Side-chain replacements in a minibinder against a Nocardioides winged helix-turn-helix protein

The binder covers a largely helical surface of a winged helix-turn-helix domain-containing protein from Nocardioides, where arginines and lysines lie alongside a few hydrophobic side chains.

Target sequence: MLAVQDVRLDPTSRQVWRGDREIRLSRKEFQLLHALMARPGDIVTRGELMADVWQTSFYTNSKTIDVHLGWLRRKLGDDPRKPTLITTHRGRGLRFEPVGDPVAR

Starting minibinder, 89 residues: SEEERRRRERERLDEAEERVDEELERLFARLDELIARGAGEEALERELRRFLRFVRREGKKVLPEEERREYERLYRRLRHEYRRLVRRR

Binder helix 1 presents acidic residues to target Arg14, Lys28, Trp54, Lys63 and His68. Helix 3 lies against target Val67 and Trp71 and forms salt bridges with target Arg24 and Arg74. All structures and binding effects described here come from computation, not measurement. Each round is compared with the parent sequence, meaning the best design up to that point, and all replacements are in the binder.

Round 1. If we introduce Ala29Ser/Leu48Val/Leu63Met, predicted binding becomes far looser. These positions, in helix 1, helix 2 and a loop respectively, have no stable target contact in the parent, and the variant cannot be placed reliably on the target. The binder's own packing may be disturbed, but no single replacement can be blamed.

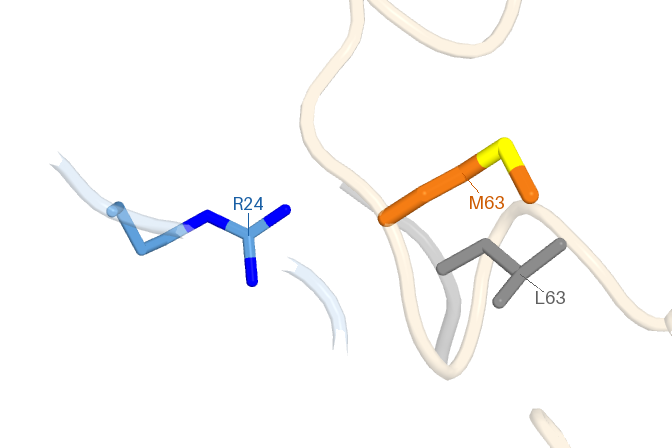
Leu63Met near target Arg24, with the variant laid onto the earlier design's pose; close-ups show the old side chain in gray, the new one in orange and target residues in blue. These views use one predicted model apiece and draw its polar contacts as dashes; the text follows the consensus of the predictions, so the two can differ.

Round 2. Predicted binding with Arg88Ala holds. Neither side chain makes a lasting target contact from this position at the end of helix 3, which suggests that the positive charge is dispensable. The parent sequence keeps Arg88.

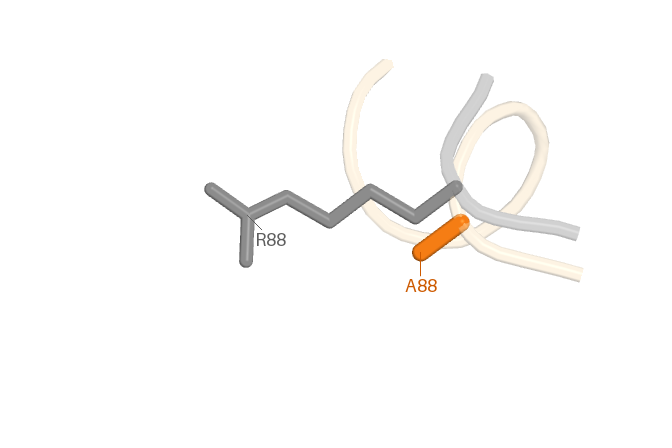
Arg88Ala, with no target residue near enough to be drawn.

Round 3. The computed effect of Glu18Lys is reduced target engagement. Glu18, in helix 1, forms a salt bridge with target Lys28, whereas the lysine finds no regular partner. The likely cost is the lost ion pair, together with a positive charge placed beside an already basic surface. Glu18 stays.

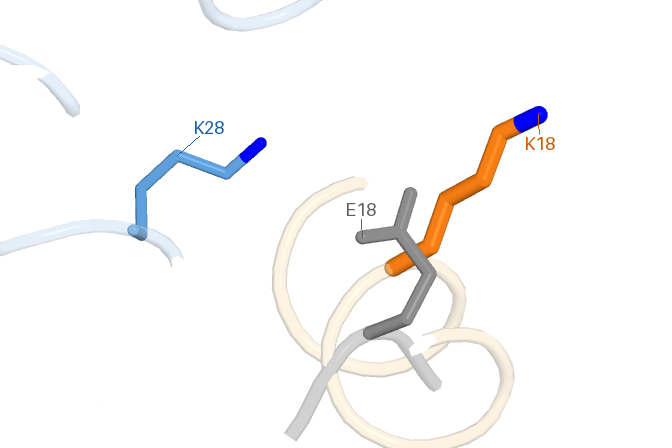
Glu18Lys beside target Lys28.

Round 4. The Asp32Trp variant is predicted to bind neither more nor less strongly than the parent sequence. In helix 1, Asp32 hydrogen-bonds to target Asn61 and pairs with target Lys63, while tryptophan only grazes target Thr60. Binder Glu18 also switches from target Lys28 to Arg27, and binder Tyr82 loses its hydrogen bond to target Lys63. The lost polar contacts apparently contribute little on balance, and the replacement is not adopted.

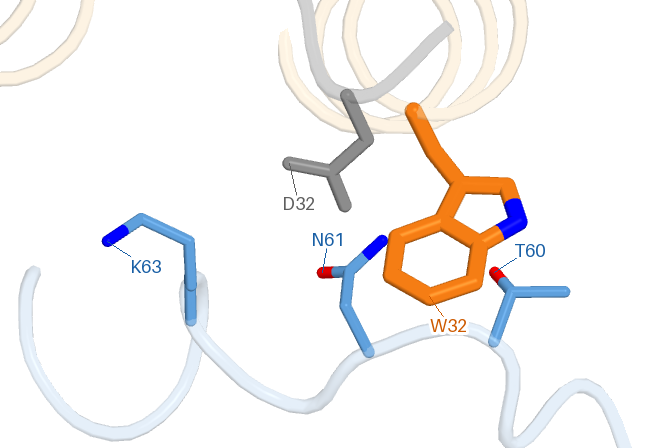
Asp32Trp with target Thr60, Asn61 and Lys63.

Round 5. If we introduce Leu13Tyr, the model gives much looser binding. Leu13, in helix 1, lightly touches target Arg24. The tyrosine instead brushes target Ser26, and the binder shifts on the target. A larger, rigid ring may not fit the original arrangement, even where the existing contact is marginal. Leu13 is retained.

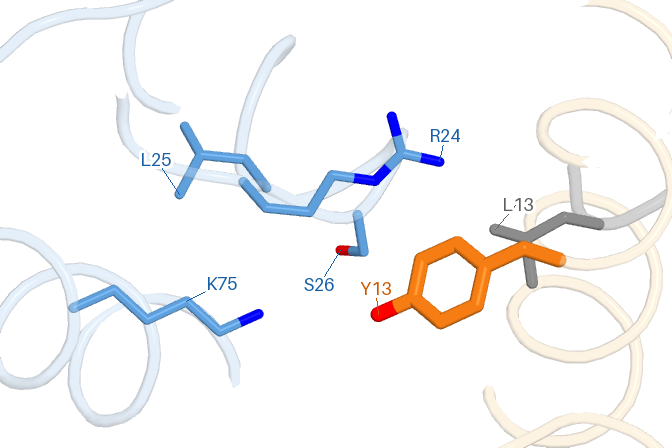
Leu13Tyr with target Arg24, Leu25, Ser26 and Lys75.

Round 6. Predicted binding with Phe28Leu/Glu70Asp/Tyr71Phe improves. In helix 1, Leu28 keeps the phenylalanine's contact with target Lys63 but exchanges target Val67 for Thr64. In helix 3, Asp70 still pairs with target Arg74 and rests against target Trp71, although it loses the glutamate's hydrogen bond to that tryptophan and sits near the like charge of target Glu29. Phe71 lies against target Trp71 as tyrosine does. Elsewhere, binder Glu66 gains a salt bridge with target Arg74, and binder Asp21 loses its hydrogen bond to target Trp54. The gain cannot be assigned to one replacement, and all three enter the parent sequence.

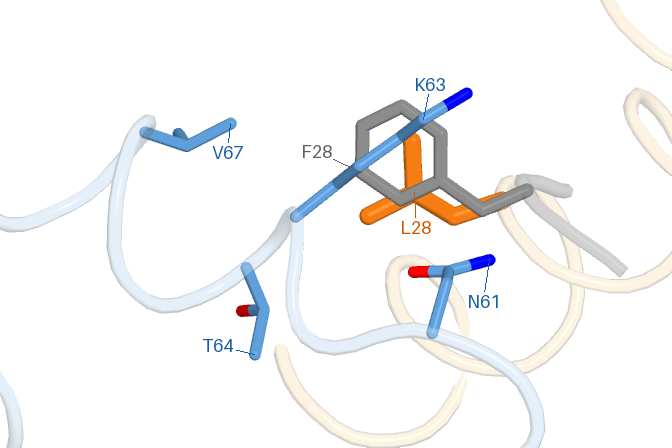
Phe28Leu with target Asn61, Lys63, Thr64 and Val67.

Round 7. The modelled effect of Leu74Ala is improved target engagement. Leu74, in helix 3, contacts target Val67 and Trp71, and alanine reaches only the tryptophan. Binder Asp14 and Glu17 gain salt bridges with target Arg27 and Arg24 respectively, and binder Glu25 gains a hydrogen bond to target Thr64. Meanwhile, Glu17 loses a hydrogen bond to the backbone of target Arg27, and binder Asp32 and Tyr82 lose their polar links to target Lys63. The smaller side chain may let the helices settle more favorably on the target. Ala74 is carried forward.

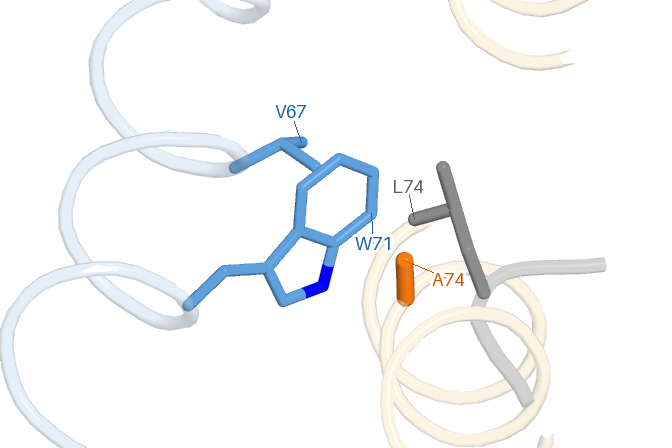
Leu74Ala with target Val67 and Trp71.

Round 8. The Glu25Ser variant, built from this new parent, is by far the weaker binder in the prediction. From helix 1, Glu25 lies against target Trp54 and Thr64 and hydrogen-bonds to both, but serine scarcely reaches them. The binder moves, and distant contacts disappear, including binder Asp32 with target Thr60 and binder Glu67 with target Lys75. The glutamate's length and carboxylate probably help fix the pose, and it stays.

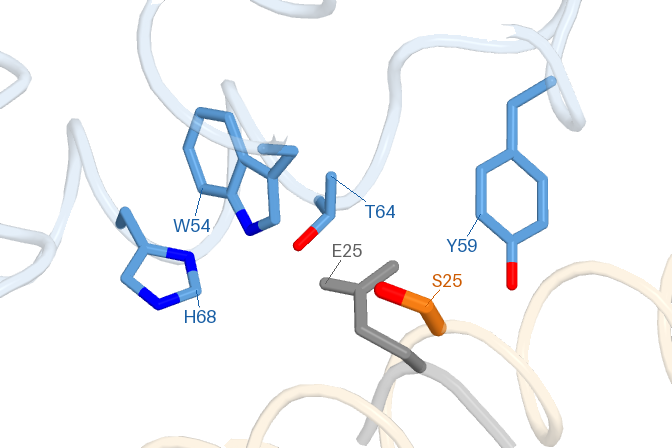
Glu25Ser with target Trp54, Tyr59, Thr64 and His68.

Round 9. If we introduce Glu17Thr, far looser binding is expected. Glu17, in helix 1, pairs with target Arg24 and rests on target Ser26, while threonine keeps only a faint contact with the serine. The pose changes, and the losses include the salt bridge from binder Glu67 to the same arginine. Threonine is short, uncharged and branched in a way that suits helices poorly, any of which could contribute. The parent is unchanged.

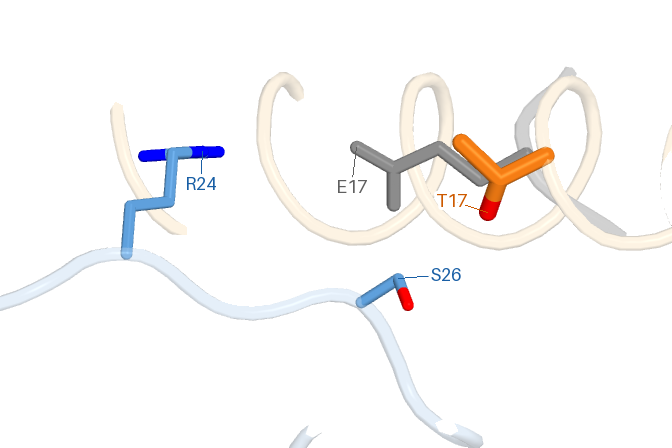
Glu17Thr with target Arg24 and Ser26.

Round 10. Computed binding with Pro64Ala worsens. Pro64, in the loop before helix 3, only skims target Arg24, and alanine makes no persistent contact. Salt bridges from binder Asp14 to target Arg27 and from binder Glu67 to target Lys75 are lost, as is the packing of binder Asp21 against target Lys28. Proline restricts the backbone, so it may help align the binding helices. It remains in place.

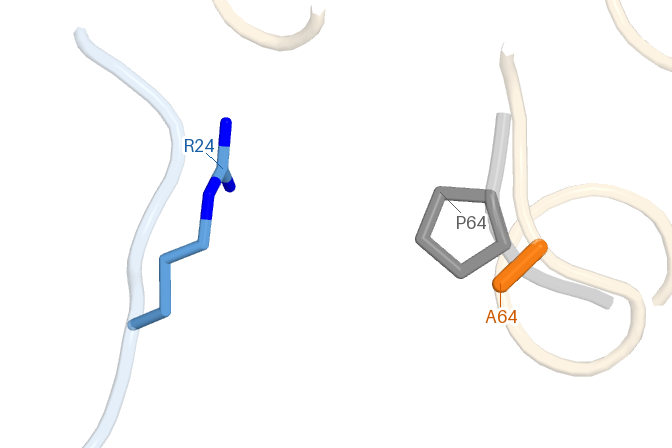
Pro64Ala near target Arg24.

Round 11. The predicted effect of Phe71His is improved engagement relative to the parent sequence. Both rings sit against target Trp71 from helix 3, and the contacts do not explain the difference. Histidine is smaller than the tyrosine and phenylalanine tried here, which might suit the available space. His71 joins the parent sequence.

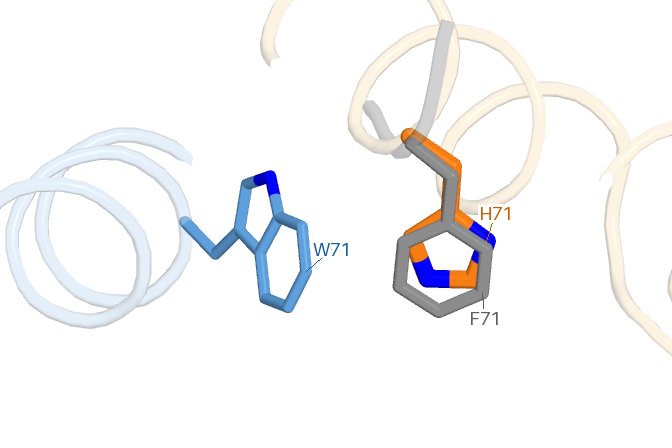
Phe71His against target Trp71.

Round 12. The Glu81Asp variant is computed to be neither a stronger nor a weaker binder. Shortening this helix 3 side chain removes a glancing contact with target Lys63, while binder Leu24 gains packing against target Trp71 and binder Glu67 against target Lys75. The position appears peripheral, and the parent keeps Glu81.

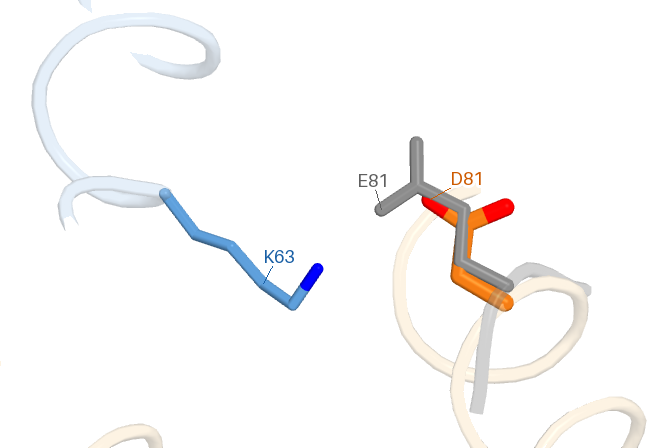
Glu81Asp near target Lys63.

Round 13. If we introduce Glu67Met, modelled binding loosens sharply. Near the start of helix 3, Glu67 forms salt bridges with both target Arg24 and Lys75, whereas methionine just brushes the arginine. Binder Asp14 picks up a salt bridge with target Arg24, but binder Asp21 loses contact with target Lys28. A neutral side chain of similar length seems unable to stand in for the carboxylate, and Glu67 is kept.

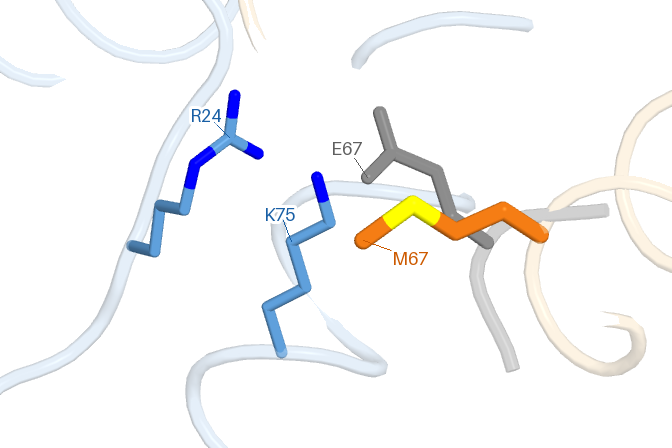
Glu67Met with target Arg24 and Lys75.

Round 14. Binding with Glu66Tyr is predicted to hold. In the current parent, this helix 3 glutamate hardly meets target Arg74. Tyrosine hydrogen-bonds to target Arg24 and lies against target Lys75, and binder Arg77 gains a hydrogen bond to the backbone of target Asp66. However, binder Glu67 comes close to the like charge of target Glu29, which may offset the added contacts. The replacement is not carried forward.

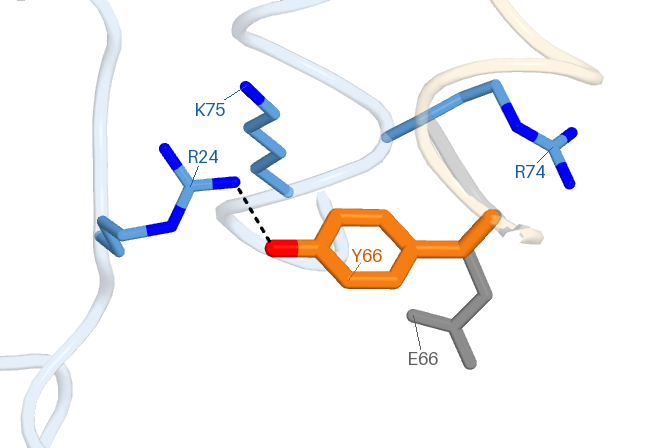
Glu66Tyr with target Arg24, Arg74 and Lys75.

Round 15. The computed effect of Glu67Lys is greatly reduced target engagement. Lysine gives up the salt bridges with target Arg24 and Lys75 for one with target Glu29 and a hydrogen bond to target Ser26. Although binder Asp70 now pairs with target Lys75, binder Leu13, Asp21 and Asp32 each lose a contact. Together with the methionine result, this suggests that binder position 67 needs its negative charge. The parent stands.

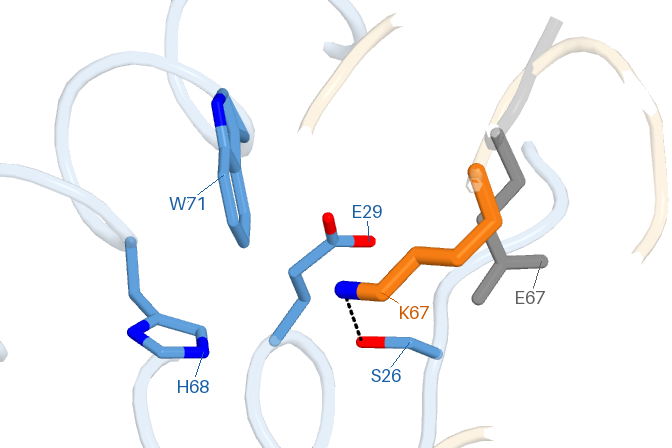
Glu67Lys with target Ser26, Glu29, His68 and Trp71, with the old binder laid onto the new pose.

Round 16. The Glu17Phe variant is predicted to be a weaker binder than the parent sequence. Phenylalanine preserves the packing against target Ser26 but cannot form the salt bridge with target Arg24. Binder Asp14 and Glu67 also lose their salt bridges with target Arg27 and Arg24 respectively. The retained packing may explain why the penalty is smaller than with threonine, while both results point to a role for the charge. Glu17 stays.

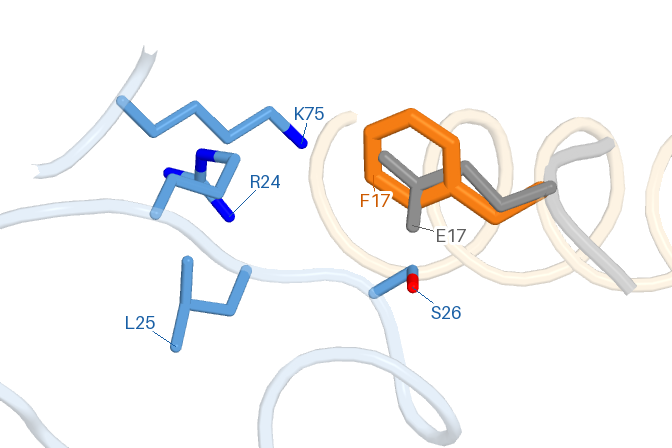
Glu17Phe with target Arg24, Leu25, Ser26 and Lys75.

The best design overall is the parent sequence from round 11. It carries Phe28Leu/Glu70Asp/Tyr71His/Leu74Ala relative to the start and is predicted to bind far better, with a confidently modelled interface.

Final sequence: SEEERRRRERERLDEAEERVDEELERLLARLDELIARGAGEEALERELRRFLRFVRREGKKVLPEEERRDHERAYRRLRHEYRRLVRRR

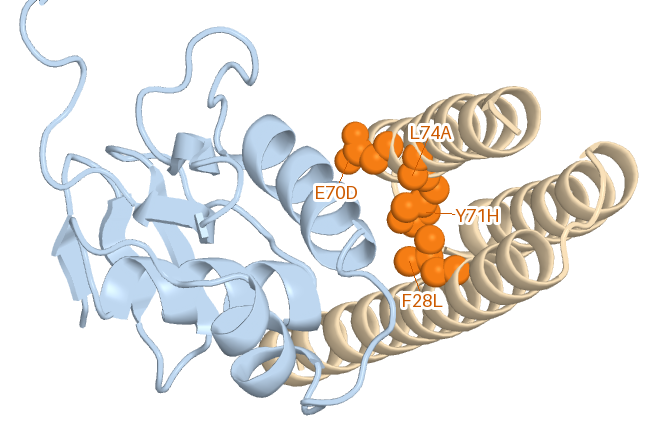
The whole final complex, with the target in pale blue, the binder in pale orange and the side chains that differ from the start as orange spheres.

Against this target, the predictions favor acidic side chains with enough reach to meet its basic and polar groups. The clearest cases are binder Glu17 at target Arg24, binder Glu67 between target Arg24 and Lys75, and binder Glu25 at target Trp54 and Thr64. In the final model, binder Asp14 and Glu18 add salt bridges with target Arg27, and binder Asp21 hydrogen-bonds to target His68, although neither aspartate is tested by replacement.

Around target Trp71, the predictions favor compact side chains, namely alanine at binder position 74 and histidine at 71. Binder Asp70, paired with target Arg74, and binder Leu28, against target Lys63 and Thor64, also fit, but their support comes only from a joint replacement. Binder Leu24 and Leu78 provide hydrophobic cover for target Val67.

The predictions argue against neutralizing binder positions 17, 25 or 67, placing lysine at 18 or 67, enlarging Leu13 to tyrosine, or exchanging the loop's Pro64 for alanine. Combined replacements away from the interface can also be costly. Binder positions 32, 66, 81 and 88 tolerate the replacements tried, with no predicted gain in binding.